Lecture notes: residue changes in a minibinder against UPF0102 protein KDF58_08160

The target is UPF0102 protein KDF58_08160 from Alphaproteobacteria, possibly one domain of it; the binder is a 65-residue minibinder.

Target sequence: MAKQSKKKAYKLGHYAEFFATLILRLKGYSIVARRYKTKVGEIDIIARKGALTIFCEVKARDDYSKAAYSLSQKQINRINRAAEYYMAHLKSGPDHNNFENNLYRCDMILIIPWRWPVHIKNAW
Starting binder sequence: MKKTLEELVDEMAKEVGVGENKDEIIEYYEKYIERYEKGLMKDKSPKAKRDYKALKLLVKKLKEM

Co-folded model of the target and the binder:
Amino acid sequence: MAKQSKKKAYKLGHYAEFFATLILRLKGYSIVARRYKTKVGEIDIIARKGALTIFCEVKARDDYSKAAYSLSQKQINRINRAAEYYMAHLKSGPDHNNFENNLYRCDMILIIPWRWPVHIKNAW
Amino acid sequence: MKKTLEELVDEMAKEVGVGENKDEIIEYYEKYIERYEKGLMKDKSPKAKRDYKALKLLVKKLKEM
Repeated sequence: MAKQSKKKAYKLGHYAEFFATLILRLKGYSIVARRYKTKVGEIDIIARKGALTIFCEVKARDDYSKAAYSLSQKQINRINRAAEYYMAHLKSGPDHNNFENNLYRCDMILIIPWRWPVHIKNAW
Repeated sequence: MKKTLEELVDEMAKEVGVGENKDEIIEYYEKYIERYEKGLMKDKSPKAKRDYKALKLLVKKLKEM
């Protein structure tokens, strides 16, 4: 029973994340990675638009509530560490001109059944 | 030049077809489409309508694959 519910929750989260990529692509973002995992943390979606990189958390919930889009400090730290890891390895590519401006933002996308997805910029 | 809606949706449909459970994702998205069409959603902004049209087209293309 509980194990079956966890598998269903994983699948729903996966479909919600793909739904979030549709929303982002419609806003002009290119999807760089989904489920970016590192030893220090993980990020649901990494996307880029021009010089801006966003690190996006997807929250799929049953209903709208303030708890639906809150992140614990532990979750925030894990996401931030993974974002720092990503940004460090982005600069390791061949000659970046050294003039690059690494703009980034941390966003959230809420996916709930009775409301169209909500994109929250600067969520943490 | 930015991609057209149809080009973007075609790319996404192909991404789903690789190792994904197409029937389950269609069922998930159809719930959102149905709720939107029945007026059960609170957001009717132009952005929501654009996203709805894109999702509907995506589901149509997934069913055709």

The site combined target helix residues between Tyr10 and Leu26 with a stretch from Ile111 to Trp116. It was largely greasy and aromatic (Tyr15, Phe18, Phe19, Leu22, Trp114, Trp116), with positive charge at Lys11 and Arg25. In the starting design, binder helix 1 lay near Phe18 and Arg25, helix 2 ran from Tyr15 to Trp114, and helix 3 covered Leu26 and Trp116. All structures and outcomes here are computed, not measured, and whether any design really binds is unknown. Each trial altered the current lead, which at first was the starting design.

1. Trial 1 combined E24L/R50F. Binder Glu24, in helix 2, formed a salt bridge with target Lys11 and a hydrogen bond to Tyr15. Arg50, in helix 3, made only slight contact with Leu26. Taken together, the replacements were predicted to disfavor binding strongly, and the starting design remained the lead. The model gave no reliable placement for the variant, so its contacts cannot be read. Leucine carries no charge to pair with Lys11, which may have contributed.

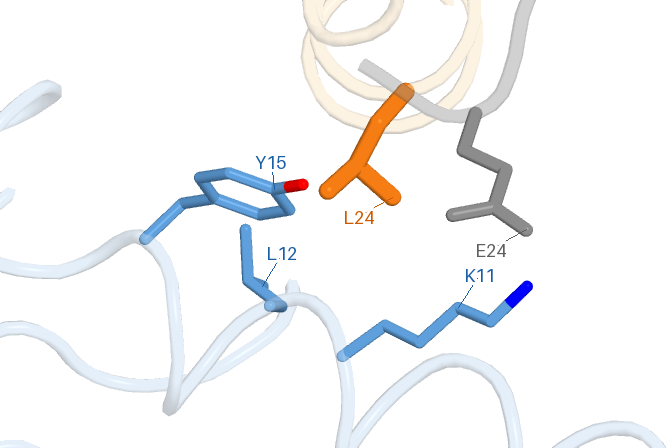
E24L, with the old side chain in gray, the new one in orange, and target residues Lys11, Leu12 and Tyr15 in blue. Throughout, dashed lines are the polar contacts of just the one model drawn; a bond that most other predictions lack is treated as absent in the text.

2. Trial 2 combined M12H/Y28F. Binder Met12, in helix 1, touched target Phe18, Leu22 and Arg25; Tyr28, in helix 2, touched Leu12, Tyr15 and Ala16. Placed in the current lead, M12H/Y28F was predicted to shift binding favorably, and it became the new lead. His12 hydrogen-bonded to Arg25 and to the backbone of Phe18 while still touching Phe18, Thr21 and Leu22. Phe28 met Tyr15 and Phe19. Some contacts from Leu8 and Tyr29 disappeared. The polar bonds of histidine plausibly helped, but the pair was not separated.

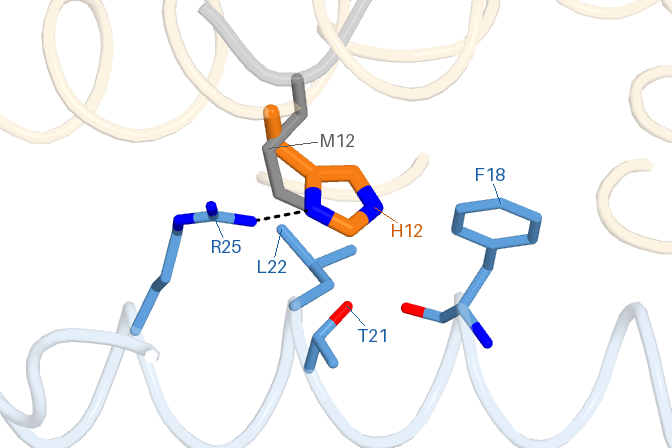
M12H beside target residues Phe18, Thr21, Leu22 and Arg25.

3. Trial 3 combined E24K/Y32F. Binder Glu24 still paired with target Lys11 and bonded to Tyr15. Tyr32, in helix 2, touched Phe19, Ile112, Pro113 and Trp116, and hydrogen-bonded to the backbone of Ile112. Against the current lead, the E24K/Y32F variant was predicted to lose on affinity, so the lead stood. The binder settled in a different pose, with Lys24 against Trp114 and Phe32 against Tyr15 and Phe19. Lysine has the same charge as Lys11, so repulsion there may have helped displace the binder.

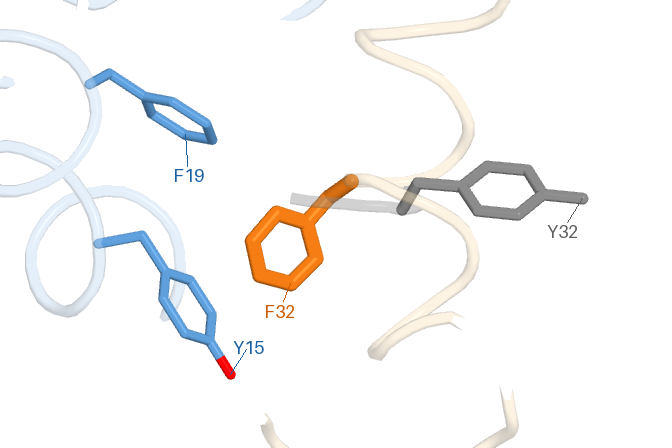
Y32F near target residues Tyr15 and Phe19, with the old binder laid onto the new pose.

4. Trial 4 combined H12L/F28A/Y29A. Binder His12 held target Phe18 and Arg25 by hydrogen bonds, Phe28 touched Tyr15 and Phe19, and Tyr29, also in helix 2, touched Phe19. H12L/F28A/Y29A vs. the current lead: much weaker, by prediction. The lead was unchanged. No dependable pose emerged to show what the new residues did. Two aromatic side chains had been cut to alanine, and the lost contact area is a likely part of the cause, though the three replacements cannot be told apart.

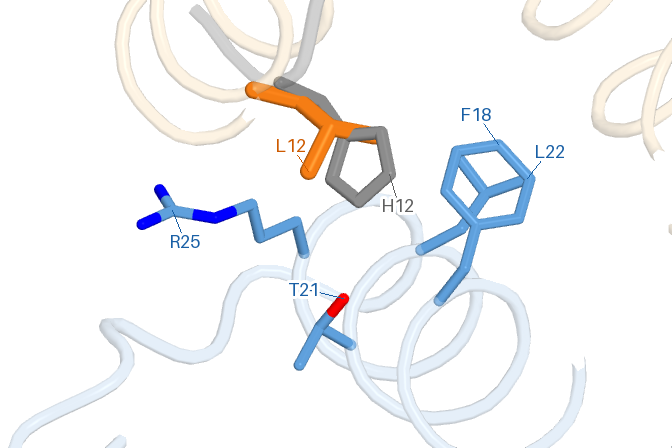
H12L beside target residues Phe18, Thr21, Leu22 and Arg25.

5. Trial 5 combined E24Q/R35E. Binder Glu24 made its salt bridge with target Lys11 and its bond to Tyr15. Arg35, further along helix 2, touched Pro113 and Trp114 and hydrogen-bonded to the backbone of Pro113. Together, the two replacements were predicted to disfavor binding, and the lead was kept. Gln24 touched only Tyr15, and Glu35 only Trp114. Glutamine is close to glutamate in size but neutral, so the missing salt bridge is a reasonable suspect, alongside the lost bond at position 35.

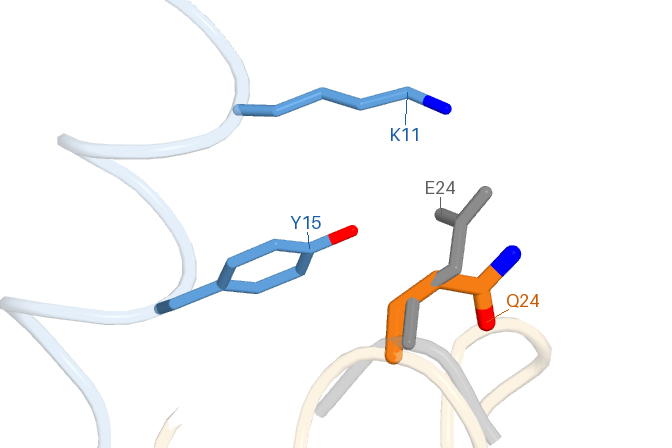
E24Q beside target residues Lys11 and Tyr15.

6. Trial 6 combined H12W/R35I/M41D. Binder His12 bonded to target Phe18 and Arg25, Arg35 reached Pro113 and Trp114, and Met41, in the loop before helix 3, lay against Trp114, Arg115 and Trp116. Placed in the current lead, H12W/R35I/M41D was predicted to shift binding very unfavorably, and it was not carried forward. The predicted complex was too uncertain to give contacts. One possible factor is that aspartate put a charge where a greasy side chain had met two tryptophans.

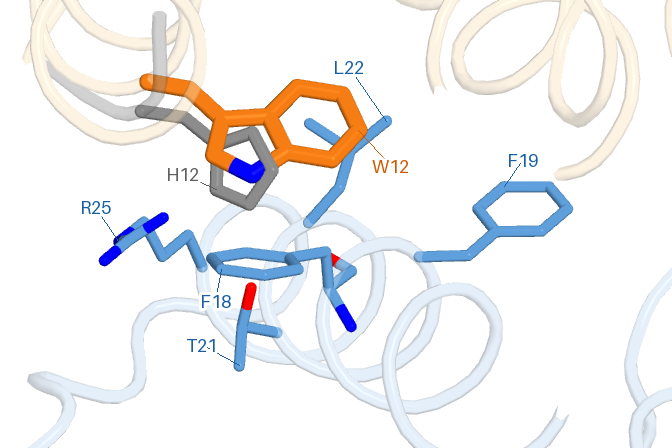
H12W beside target residues Phe18, Phe19, Thr21, Leu22 and Arg25.

7. Trial 7 combined K42R/A48Q/L55N. Binder Lys42, in the loop, grazed target Trp114. Ala48, in helix 3, touched Trp116, and Leu55, in the same helix, touched Phe19 and Trp116. Against the current lead, the K42R/A48Q/L55N variant was predicted to lose heavily on affinity, leaving the lead in place. Again the placement could not be trusted. Asparagine is polar and suits the greasy surroundings of position 55 poorly, which may explain part of the loss.

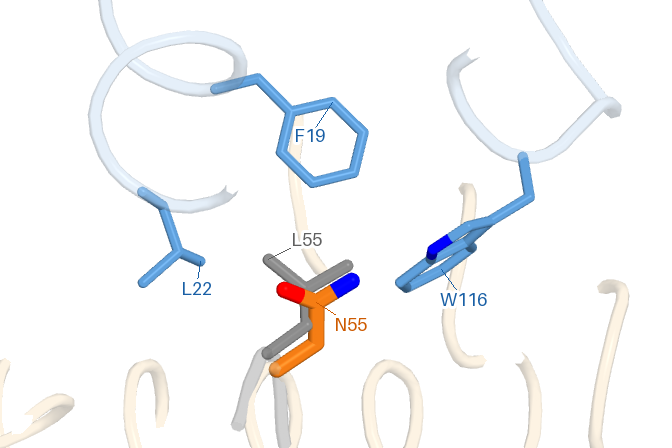
L55N beside target residues Phe19, Leu22 and Trp116.

8. Trial 8 combined I25R/D43S. Binder Ile25, in helix 2, lay against target Tyr15, while Asp43, in the loop, made marginal contact with Trp116. I25R/D43S vs. the current lead: much weaker, as modelled. The lead did not change. No firm pose was available for comparison. Arginine is larger than isoleucine and charged, so a poor fit at position 25 is a fair inference, although D43S was not tested separately.

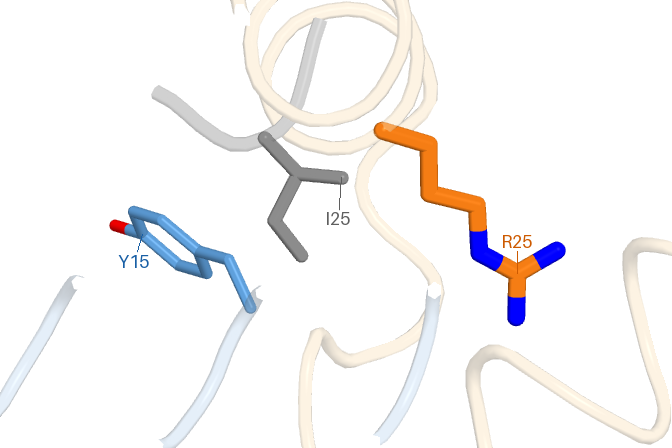
I25R near target residue Tyr15, with the variant laid onto the earlier design's pose.

9. Trial 9 combined N21F/A54S. Binder Asn21, in the loop between helices 1 and 2, just reached target Tyr15. Ala54, in helix 3, touched Leu26. The pair was predicted to disfavor binding strongly, and the lead stayed as it was. The model did not settle on a pose. Both replacements are modest on paper, and the earlier contacts do not explain so large a predicted loss.

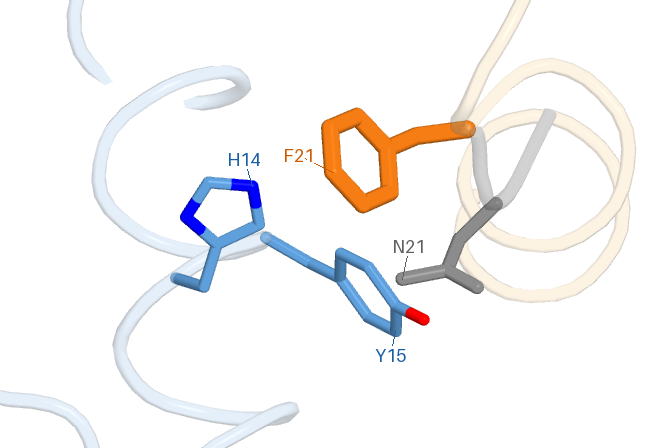
N21F near target residues His14 and Tyr15, with the variant laid onto the earlier design's pose.

10. Trial 10 combined E15T/Y36L. Binder Glu15, in helix 1, formed a salt bridge with target Arg25; Tyr36, in helix 2, touched Trp116. Placed in the current lead, E15T/Y36L was predicted to shift binding unfavorably, and it was set aside. Thr15 made only faint contact with Phe18 and Arg25, while Leu36 still touched Trp116. The hydrogen bond from His12 to Arg25 was also lost. Threonine has no charge to offer Arg25, a likely contributor.

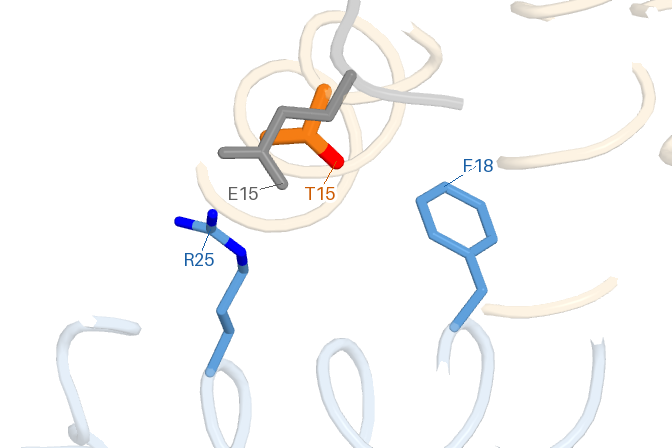
E15T beside target residues Phe18 and Arg25.

11. Trial 11 combined F28L/R35Y. Binder Phe28 touched target Tyr15 and Phe19, and Arg35 touched Pro113 and Trp114 while bonding to the backbone of Pro113. Against the current lead, the F28L/R35Y variant was predicted to tie on affinity, so it did not replace the lead. Leu28 made only light contact with Tyr15, and Tyr35 kept Trp114 alone. Elsewhere, Glu11 gained a salt bridge with Arg25, and Asn21 now touched Tyr15. These gains may have offset the losses.

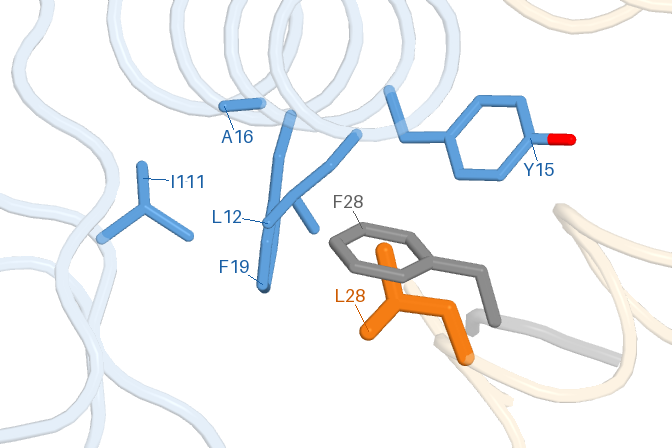
F28L near target residues Leu12, Tyr15, Ala16, Phe19 and Ile111.

12. Trial 12 combined E24D/L55F. Binder Glu24 had its salt bridge with target Lys11 and bond to Tyr15, and Leu55 touched Phe19 and Trp116. E24D/L55F vs. the current lead: weaker, by prediction. The lead was retained. Phe55 reached more of the target, adding Leu22 and Ile23, but Asp24 kept only Tyr15. Aspartate has the same charge on a shorter side chain, so losing Lys11 may have outweighed the extra greasy contact.

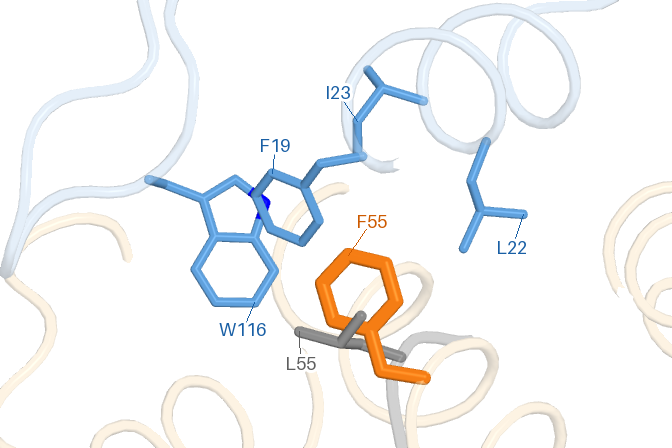
L55F beside target residues Phe19, Leu22, Ile23 and Trp116.

13. Trial 13 combined E15D/N21H/D51I. Binder Glu15 paired with target Arg25, Asn21 grazed Tyr15, and Asp51, in helix 3, lay against Ile23, Leu26 and Trp116. Together, the three replacements were predicted to favor binding, and the variant became the new lead. Asp15 kept the salt bridge, His21 touched His14, and Ile51 touched Phe19, Ile23 and Trp116. Greasy isoleucine plausibly suits those neighbors better than charged aspartate, but the trial does not isolate it.

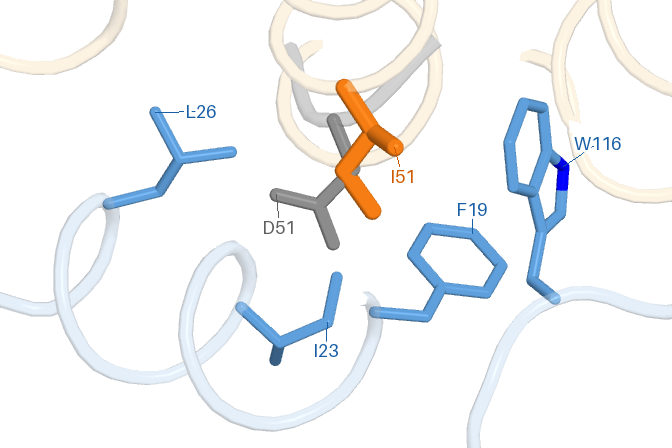
D51I beside target residues Phe19, Ile23, Leu26 and Trp116.

14. Trial 14 combined G19S/K44Y. Binder Gly19, in the loop after helix 1, and Lys44, in the loop before helix 3, had no lasting contact with the target. Placed in the current lead, G19S/K44Y was predicted to shift binding favorably, and it was carried forward as the new lead. Ser19 hydrogen-bonded to His14 and touched Phe18; Tyr44 still met nothing on the target. The serine hydroxyl, absent from glycine, may account for some of the gain, while any part played by Tyr44 is unexplained.

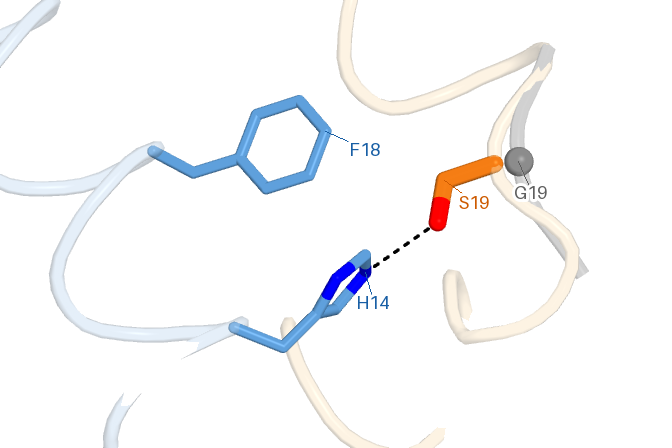
G19S beside target residues His14 and Phe18.

15. Trial 15 combined H21F/L58K. Binder His21, in the loop, touched target His14, and Leu58, in helix 3, made slight contact with Leu22. Against the current lead, the H21F/L58K variant was predicted to lose heavily on affinity, and the lead held. No pose was clear enough to interpret. Lysine places a charge near greasy Leu22, one possible cause, but the share due to each replacement is unknown.

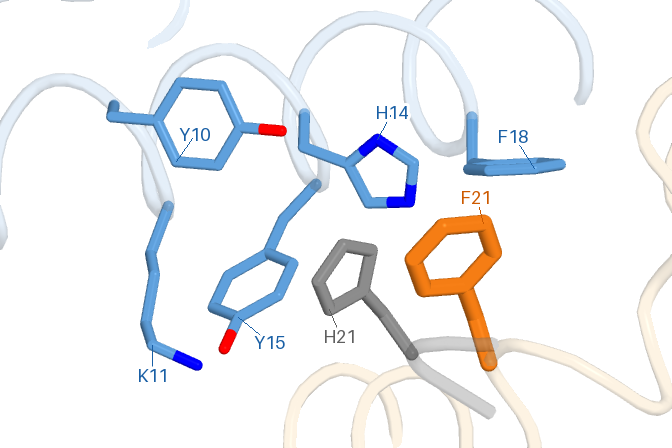
H21F near target residues Tyr10, Lys11, His14, Tyr15 and Phe18, with the variant laid onto the earlier design's pose.

16. Trial 16 combined H12K/I25F/L55N. Binder His12 now bonded to target Thr21 and Arg25 as well as the backbone of Phe18. Ile25 touched Tyr15 and Phe18, and Leu55 touched Phe19. H12K/I25F/L55N vs. the current lead: much weaker, as computed. The lead was not replaced. The variant's pose was too doubtful to describe. Lysine shares the positive charge of Arg25, so repulsion may have played a part, together with polar asparagine at position 55.

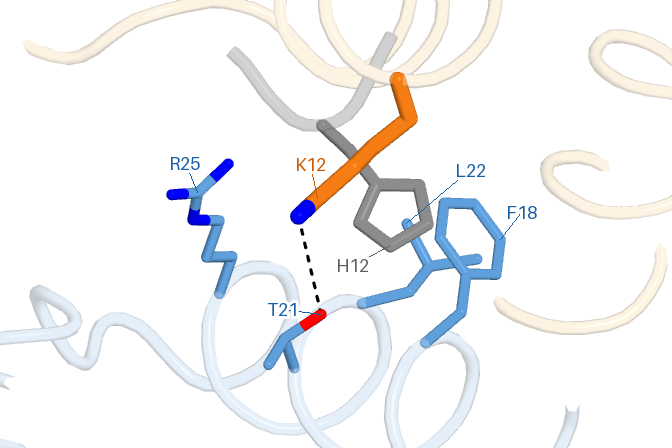
H12K beside target residues Phe18, Thr21, Leu22 and Arg25.

The best design overall was therefore the lead from trial 14, predicted to bind far better than the starting design. It carried M12H, E15D, G19S, N21H, Y28F, K44Y and D51I.

Final binder sequence: MKKTLEELVDEHAKDVGVSEHKDEIIEFYEKYIERYEKGLMKDYSPKAKRIYKALKLLVKKLKEM

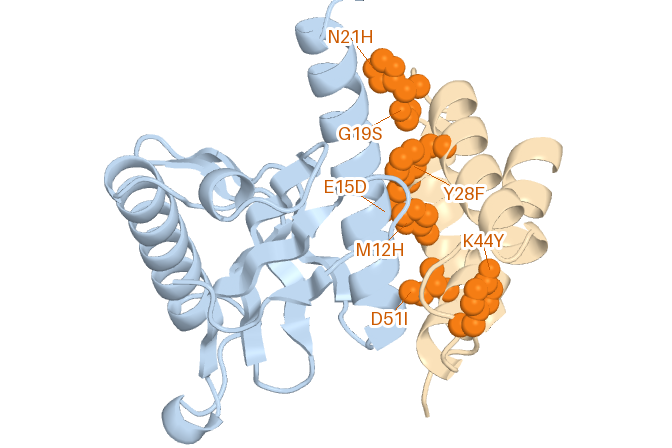
The whole final complex, with the target in pale blue, the binder in pale orange, and side chains that differ from the start as orange spheres.

What this target wants from a binder, as far as the predictions go, is charge at two points and greasy contact between them. Near target Lys11, they favor glutamate at binder position 24: leucine, lysine, glutamine and aspartate all accompanied losses, though always with a second replacement. Near Arg25, they favor an acid at position 15 and histidine at position 12, where leucine, tryptophan and lysine each appeared in losing combinations.

For the greasy surface, the predictions favor isoleucine at 25 and leucine at 55. Avoid asparagine at 55, which was in two strongly losing variants, and be wary of arginine or phenylalanine at 25. Isoleucine at 51 looks suitable beside Phe19, Ile23 and Trp116. Position 28 accepted phenylalanine and perhaps leucine, while alanine appeared only in a heavy loss. Around Trp114 and Trp116, Tyr32, Tyr36 and Met41 are best kept, and position 35 may tolerate tyrosine. In the loop, serine at 19 and histidine at 21 are favored, whereas phenylalanine at 21 twice accompanied large losses. Since every trial joined several replacements, these are preferences to test one at a time, not settled rules.